The target is bacterial large ribosomal subunit protein uL24.

Target sequence: MAKLKLKSGDSVIVTAGDHKGMEGTVLRVFLEKNKAIVEGVNLVKKHEKPSAANPQGGITEKEAPIHISNLSLKDPKSGEATRVGYKMEGDKKVRFAKKSNQVL

Starting antibody Fv, numbered sequentially along each chain: VH: QVQLVQSGAEVKKPGSSVKVSCKASGGSFSKSAISWVRQAPGQGLEYLGWIGAKYGTTKYNEKFKGRVTITADKSTSTAYMELSSLRSEDTAVYYCARSPQYLGSRANQFEYWGQGTMVTVSS VL: DVVMTQSPLSLPVTLGQPASISCRSSQSLQDSYGINYLYWFQQRPGQSPRRLIYKASFRDSGVPDRFSGSGSGTDFTLKISRVEAEDVGVYYCMQNFQEPVTFGQGTKLEIK

The two are predicted to dock like this:
Amino acid sequence: MAKLKLKSGDSVIVTAGDHKGMEGTVLRVFLEKNKAIVEGVNLVKKHEKPSAANPQGGITEKEAPIHISNLSLKDPKSGEATRVGYKMEGDKKVRFAKKSNQVL
Amino acid sequence: QVQLVQSGAEVKKPGSSVKVSCKASGGSFSKSAISWVRQAPGQGLEYLGWIGAKYGTTKYNEKFKGRVTITADKSTSTAYMELSSLRSEDTAVYYCARSPQYLGSRANQFEYWGQGTMVTVSS
Amino acid sequence: DVVMTQSPLSLPVTLGQPASISCRSSQSLQDSYGINYLYWFQQRPGQSPRRLIYKASFRDSGVPDRFSGSGSGTDFTLKISRVEAEDVGVYYCMQNFQEPVTFGQGTKLEIK
């Protein structure tokens, strides 16, 4: 599979699956599982009993991991999903959005 | 643009109650969590509690042991904090803050803040 | 309650120089996914607090890139790479991993 090189802090769009069309910031990447946590995406409900961490209990929502094949990087200029290229900026290899040629 | 506008300053006598309003505009109120924090003169920030508009979930800092009541009115996009049995040490600026509605660990992120409401408790 | 301890409490800095503020929690703020529930706020004189950093390291929109957050677990840092006059104020860390939400005692940043 083509390596989508997500990083924490990336802005992404969900392009497939039950959450298609949603957007958010990548909070964590799990490279070995090909999954990521995206803020506000793939929220699951959990009924929590009262505990020290949540003494009043109740219903909580939490981002569950989503497979990276469902994600595309968001083009900073157009706001649409984009493919990723790589180029040198000085002596650093950087990612860029192929759609707008903007560095990611 | 998210904006929070609070009710005006109040002067109260010990033993009375105060109710501060926090009107939200911009974004979806029904998806918001509204949190309440106070700051006594020259002191730091102290959390009071929050309400999630989506499910009506409330959580309170146990330090205030039933003196604080937080409510929300979806029809006016307004949250309220009522503090009863006022004492001089309750003199503070009271802030509301708003974040996306996520129950549990995300609800109290304090993303946007109101302008503050000064509450003075004096005899 | 989770105790949040900031250091220093007073931070005089020369304009254009870096600043660093430490925040330590009495318990880990990291969940099973490695996400840290630690937040940084700035309160300029006479103003409401403003969130700068969420989840330890993510900068809010409109926050200058001279501000950065780092750390995990129990130890966190807010850095300002080059202090400007507008950065004067009190900085607070906060956790929402466990109820009740708790704040650090604040760090007053001032220009010397």
């Amino acid at each position: 599979m083509a390596k989508l090189k997500l990083k924490s802090g990336d802005s992404v769009i969900v392009t497939a699956g039950d959450h298609k069309g949603m957007e958010g910031t990548v909070l964590r990447v799990f490279l070995e599982k090909n999954k990521a946590i995206v803020e506000g995406v793939n929220l699951v409900k959990k009924h929590e009993k009262p505990s020290a961490a949540n003494p009043q209990g109740g219903i909580t929502e939490k981002e569950a991991p989503i497979h990276i094949s469902n994600l595309s990087l968001k083009d900073p200029k157009s706001g649409e999903a984009t493919r990723v290229g790589y180029k040198m900026e000085g002596d650093k290899k950087v990612r860029f959005a192929k759609k707008s040629n903007q560095v990611l | 643009q998210v904006q929070l506008v609070q009710s005006g300053a109040e002067v109260k006598k010990p033993g009375s109650s105060v109710k501060v309003s926090c009107k939200a505009s911009g974004g979806s109120f029904s998806k918001s969590a509204i949190s309440w924090v106070r700051q006594a003169p020259g002191q730091g920030l102290e959390y009071l509690g929050w309400i999630g508009a989506k499910y009506g979930t409330t959580k309170y800092n146990e330090k205030f042991k039933g003196r604080v009541t937080i409510t929300a009115d979806k029809s006016t996009s307004t949250a309220y904090m009522e503090l009863s049995s006022l004492r001089s040490e309750d003199t503070a600026v009271y802030y509301c803050a708003r974040s996306p509605q996520y129950l549990g660990s995300r609800a109290n992120q304090f993303e946007y803040w109101g302008q503050g409401t000064m509450v003075t408790v004096s005899s | 309650d989770v105790v949040m301890t900031q250091s220093p409490l007073s931070l005089p800095v020369t304009l254009g120089q870096p600043a660093s503020i430490s925040c330590r929690s009495s318990q880990s703020l990291q969940d099973s996914y490695g996400i840290n529930y630690l937040y940084w706020f700035q309160q300029r004189p006479g103003q409401s607090p403003r969130r700068l950093i969420y989840k330890a390291s993510f900068r809010d929109s409109g926050v200058p890139d001279r501000f950065s957050g780092s750390g995990s677990g129990t130890d966190f840092t807010l850095k300002i790479s080059r202090v400007e006059a507008e950065d004067v104020g009190v900085y607070y860390c906060m956790q929402n991993f466990q109820e009740p939400v708790t704040f650090g005692q604040g760090t007053k940043l001032e220009i010397k």

Every structure, gain and loss described here is a computed estimate, not a measurement.

## Mutant 1: heavy R106→N

Heavy R106→N gives a predicted gain over the starting design. Neither side chain holds a lasting contact with the target from this CDR-H3 position, so the contacts do not explain the benefit of a smaller, neutral residue. This mutant becomes the parent, the design on which further edits are made.

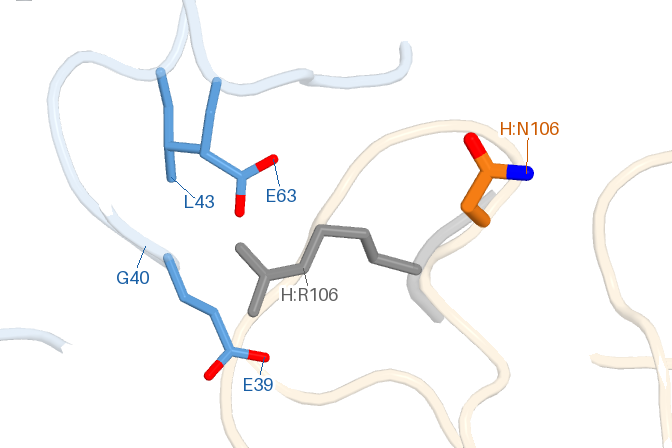
Heavy R106→N, with the old side chain in gray, the new one in orange and target E39, G40, L43 and E63 in blue. Only one of the repeated predictions is pictured each time, with dashes for its possible hydrogen bonds; the description keeps to bonds found in a majority of the models.

## Mutant 2: heavy Y55→S and Y102→R

Together, heavy Y55→S and Y102→R bring a predicted gain. In CDR-H2, serine gives up the tyrosine's packing against target K45, I59 and E61 and its hydrogen bond to E61. In CDR-H3, a tyrosine that only grazed target E61 becomes an arginine that forms a salt bridge with target E63.

The antibody shifts, shedding contacts from heavy K54, T57 and K59. Heavy L103 now rests against target K45 and T60 and makes a backbone-to-backbone hydrogen bond with target E61. A better seated CDR-H3 may outweigh the CDR-H2 losses, though neither edit can be credited alone. Both are carried forward.

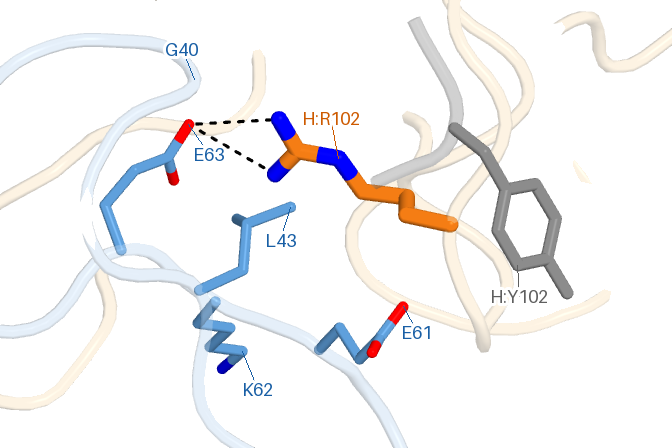
Heavy Y102→R near target G40, L43, E61, K62 and E63, with the old binder laid onto the new pose.

## Mutant 3: light I35→R and Y54→H

A large predicted loss follows light I35→R and Y54→H. In the parent, light I35 of CDR-L1 lies against target L27 and I37, while light Y54 in the framework hydrogen-bonds to target T25 and packs against E39. The mutant cannot be placed reliably, so its contacts are unknown. A charge beside hydrophobic residues is a plausible cost, but histidine may also contribute. The parent stays.

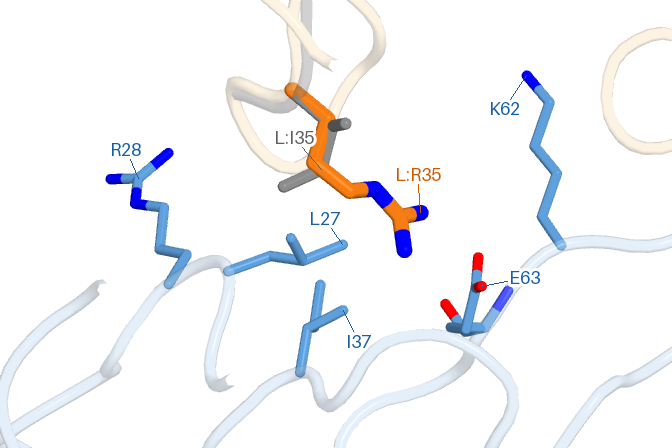
Light I35→R laid onto the parent's pose, with target L27, R28, I37, K62 and E63.

## Mutant 4: light D31→F

Light D31→F produces a large predicted loss. The aspartate only brushes target K62, whereas phenylalanine packs against target K46 and K62. The pose moves, and light Y37 picks up contacts with target K62 and E63, but heavy R102 loses its salt bridge and heavy L103 leaves target K45 and T60. The added light-chain contacts seem a poor trade for those of CDR-H3, and the edit is dropped.

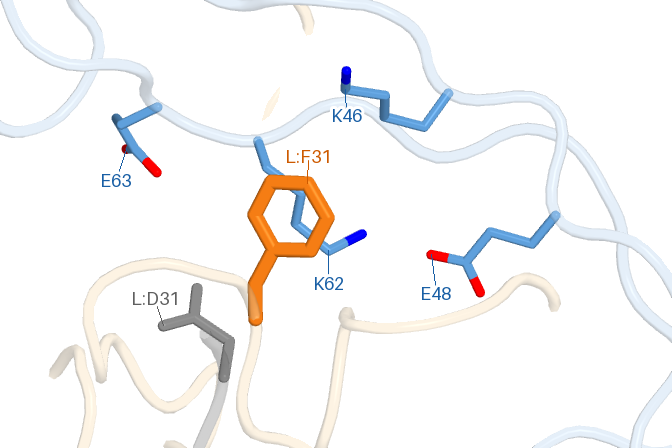
Light D31→F with target K46, E48, K62 and E63.

## Mutant 5: heavy L103→R and light F58→W

Combining heavy L103→R with light F58→W leads to a large predicted loss. The parent's leucine lies along target K45, T60 and E61, and its CDR-L2 phenylalanine covers target S8, G9, T25 and L27. Both replacements are bigger and might fit these surfaces poorly, but with no trustworthy pose the cause remains open. Neither is kept.

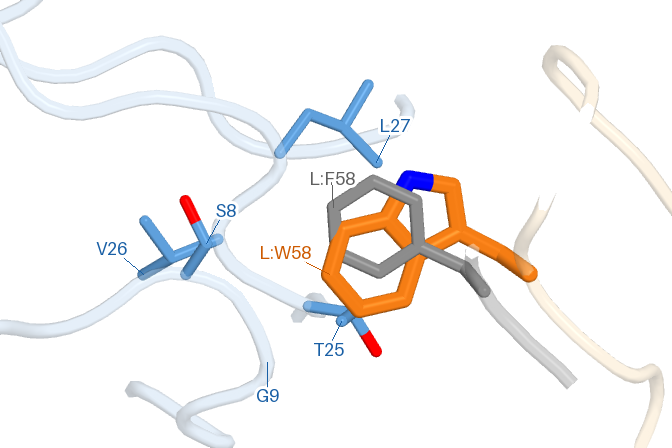
Light F58→W with target S8, G9, T25, V26 and L27.

## Mutant 6: heavy R102→Y and N106→S

Heavy R102→Y with N106→S yields a predicted loss. Tyrosine packs against target L43 and E63 but replaces the salt bridge to E63 with a hydrogen bond. Heavy N106 hydrogen-bonds to the backbone of target E61 in the current parent, and serine preserves that bond. Nearby, heavy L103 loses its packing with target K45 and one hydrogen bond to E61. The missing charge is a likely cause, though not isolated here. The parent is retained.

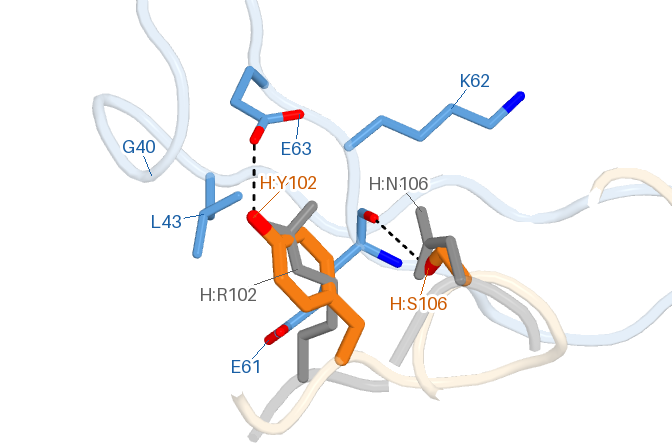
Heavy R102→Y and N106→S with target G40, L43, E61, K62 and E63.

## Mutant 7: heavy R102→H

For heavy R102→H, the predicted loss is large. Histidine, shorter and mostly uncharged, forfeits the salt bridge to target E63 and finds no stable partner. Heavy L103 also loses its packing with target K45 and T60 and its backbone pairing with E61, suggesting that arginine helps hold its neighbor in place. The arginine stays.

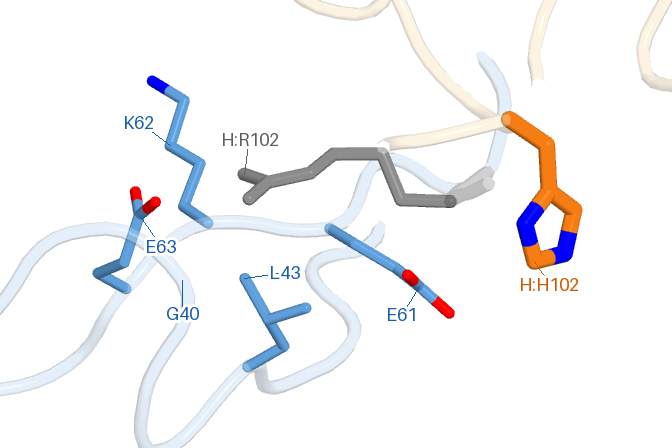
Heavy R102→H with target G40, L43, E61, K62 and E63.

## Mutant 8: heavy G104→R and Q109→Y

Heavy G104→R and Q109→Y result in a large predicted loss. The glycine skims target I59 and T60, while arginine instead skims target M22 and G40. Tyrosine loses the glutamine's faint contact with target E39. Light Q27 reaches target P55 and light K55 takes over target E63 from heavy R102, while heavy L103 comes away from target K45 and T60. Extra bulk may distort CDR-H3, and both edits are discarded.

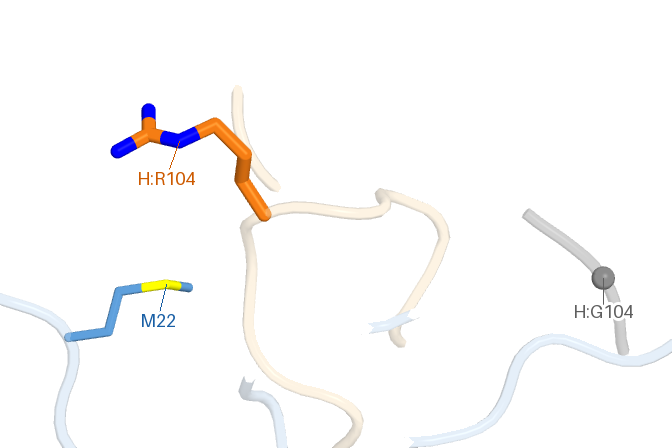
Heavy G104→R near target M22, with the old binder laid onto the new pose.

## Mutant 9: heavy R102→N and L103→R

A predicted loss accompanies heavy R102→N and L103→R. Asparagine gives up the salt bridge to target E63. The new arginine bridges to target E61 and packs against L43, but lacks the leucine's backbone hydrogen bonds. In the shifted pose, heavy Q101, N106 and Q109 find new contacts, while light Y54 and K55 lose contacts with target E39. Moving the charge one position along apparently cannot replace the original arrangement, so the parent stands.

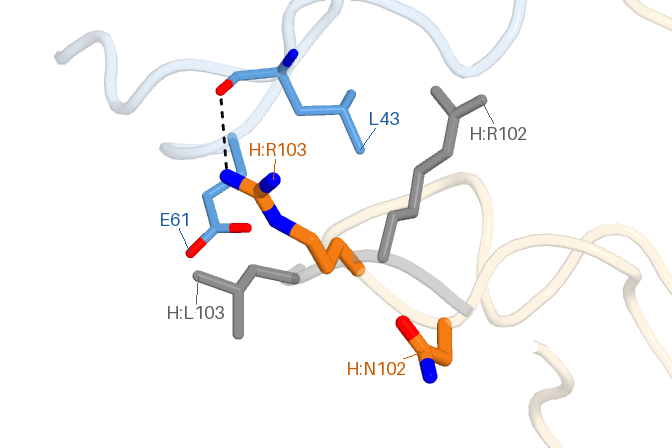
Heavy R102→N and L103→R near target L43 and E61, with the old binder laid onto the new pose.

## Mutant 10: heavy L103→N

On its own, heavy L103→N causes a large predicted loss. Asparagine is close to leucine in size but polar, and it trades the contacts with target K45, T60 and E61 for a glancing approach to G40 and L43. The antibody shifts, and light K55 replaces heavy R102 at target E63. Leucine's nonpolar packing probably positions its backbone for hydrogen bonding. The edit is not kept.

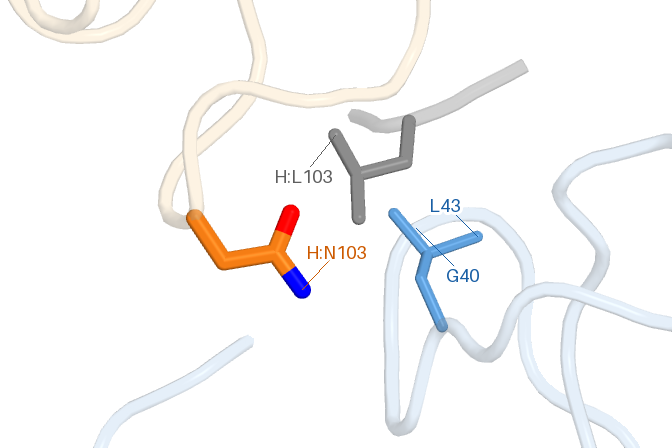
Heavy L103→N near target G40 and L43, with the old binder laid onto the new pose.

## Mutant 11: heavy R102→M

Heavy R102→M comes out as a predicted loss. Methionine is long and flexible but cannot form the salt bridge, and it only brushes target L43, E61 and E63. Light Y54 adds a hydrogen bond to target E39, while heavy L103 loses target K45. Length without charge appears insufficient, and the parent remains.

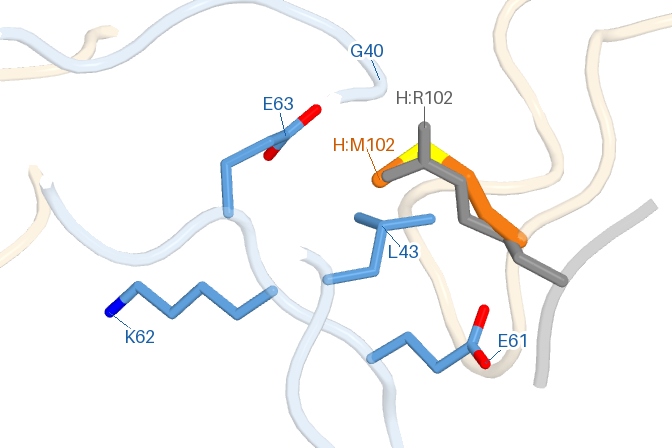
Heavy R102→M with target G40, L43, E61, K62 and E63.

## Mutant 12: heavy K59→H and R102→Y

Pairing heavy K59→H with R102→Y gives a predicted loss. Heavy position 59 has no persistent target contact before or after. Tyrosine packs against target G40 and L43 and hydrogen-bonds to E63 and the G40 backbone, but the salt bridge is gone and heavy L103 loses target T60. As in mutant 6, neutral contacts seem not to make up for the charge pair. Neither edit is carried forward.

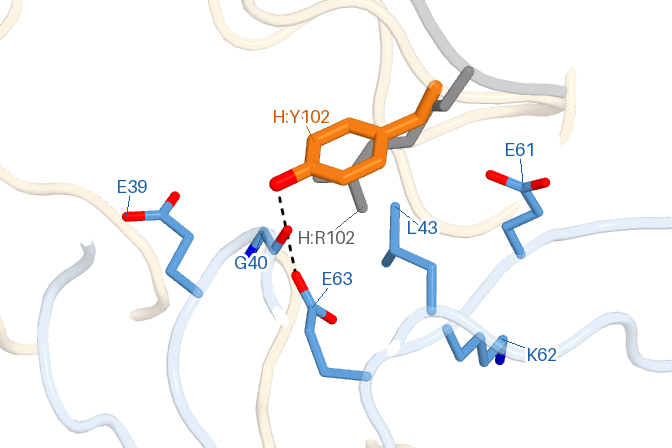
Heavy R102→Y with target E39, G40, L43, E61, K62 and E63.

## Mutant 13: light S32→D and Y33→I

Light S32→D and Y33→I bring a large predicted loss. Aspartate forms salt bridges with target K46 and K62, where serine hardly reached K46. Isoleucine keeps the backbone hydrogen bond to target R28 but loses the tyrosine's packing against target F30, I37 and P65. Covering that hydrophobic patch probably matters more than the added charge pairs, though the edits are not tested separately. Both are dropped.

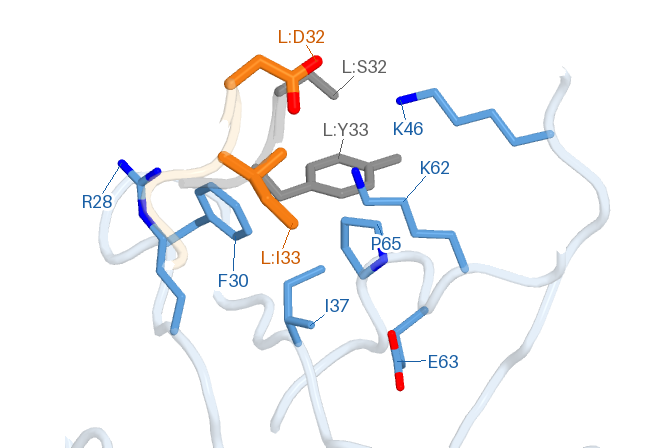
Light S32→D and Y33→I with target R28, F30, I37, K46, K62, E63 and P65.

## Mutant 14: heavy R102→L and G104→H

With heavy R102→L and G104→H, the predicted loss is large. The salt bridge to target E63 and the glycine's faint contacts with target I59 and T60 disappear, and both new residues merely graze target E61. Heavy L103 and N106 lose their hydrogen bonds to that residue's backbone, which suggests an unseated loop. The parent is unchanged.

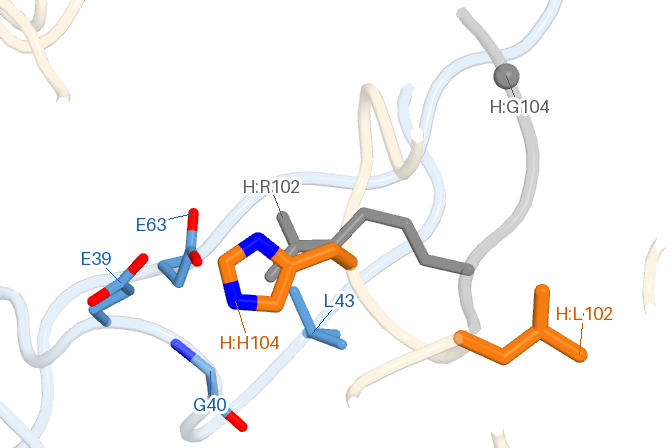
Heavy R102→L and G104→H near target E39, G40, L43 and E63, with the old binder laid onto the new pose.

## Mutant 15: light Y54→F

Light Y54→F delivers a predicted gain. Removing the hydroxyl ends the hydrogen bond to target T25, but the ring now packs against both T25 and E39. Heavy R102 adds packing with target L43, as does light K55 with target L27. The hydrogen bond may not have repaid the cost of taking the hydroxyl out of water. This edit is kept.

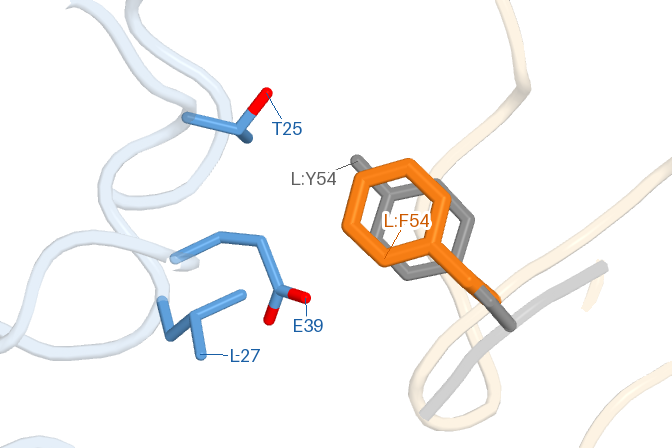
Light Y54→F with target T25, L27 and E39.

## The final design and what the target favors

Mutant 15 is the best design, carrying heavy Y55→S, Y102→R and R106→N and light Y54→F. It shows a large predicted gain over the start, with an interface modelled at moderate confidence.

Final sequence: VH: QVQLVQSGAEVKKPGSSVKVSCKASGGSFSKSAISWVRQAPGQGLEYLGWIGAKSGTTKYNEKFKGRVTITADKSTSTAYMELSSLRSEDTAVYYCARSPQRLGSNANQFEYWGQGTMVTVSS VL: DVVMTQSPLSLPVTLGQPASISCRSSQSLQDSYGINYLYWFQQRPGQSPRRLIFKASFRDSGVPDRFSGSGSGTDFTLKISRVEAEDVGVYYCMQNFQEPVTFGQGTKLEIK

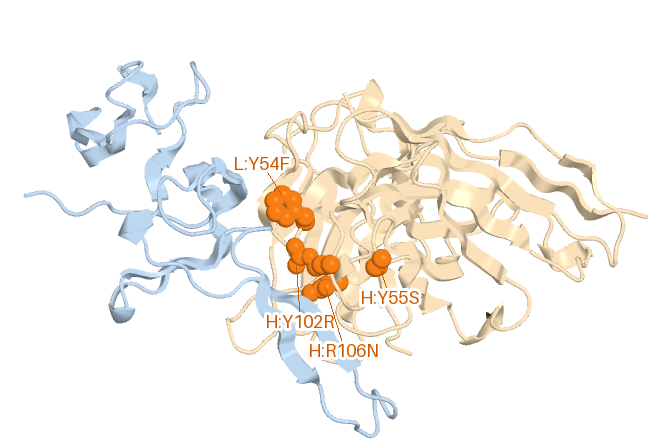
The final complex, with the target in pale blue, the binder in pale orange and side chains that differ from the start as orange spheres.

The predictions favor a CDR-H3 seated along the target strand around E61. Heavy 102 does best as arginine, whose long, positive side chain reaches target E39 and E63 in the final model. Heavy 103 favors nonpolar leucine, which packs against target K45, I59, T60 and E61 and pairs with the E61 backbone. Small, polar heavy N106 bonds to the same backbone.

On the light chain, the models favor aromatic rings: Y33 over target F30, I37 and P65, F54 against target T25 and E39, and F58 across target S8, G9, T25 and L27. Light I35 adds hydrophobic contact with target L27, and light K55 supplies a positive partner for target E39.

The predictions argue against removing the charge at heavy 102 or making heavy 103 polar. Less certainly, since the evidence comes from paired edits, they also disfavor enlarging heavy G104, charging light 35 or removing the ring at light 33. Extra contacts are not expected to help when they come at the expense of heavy R102 and L103.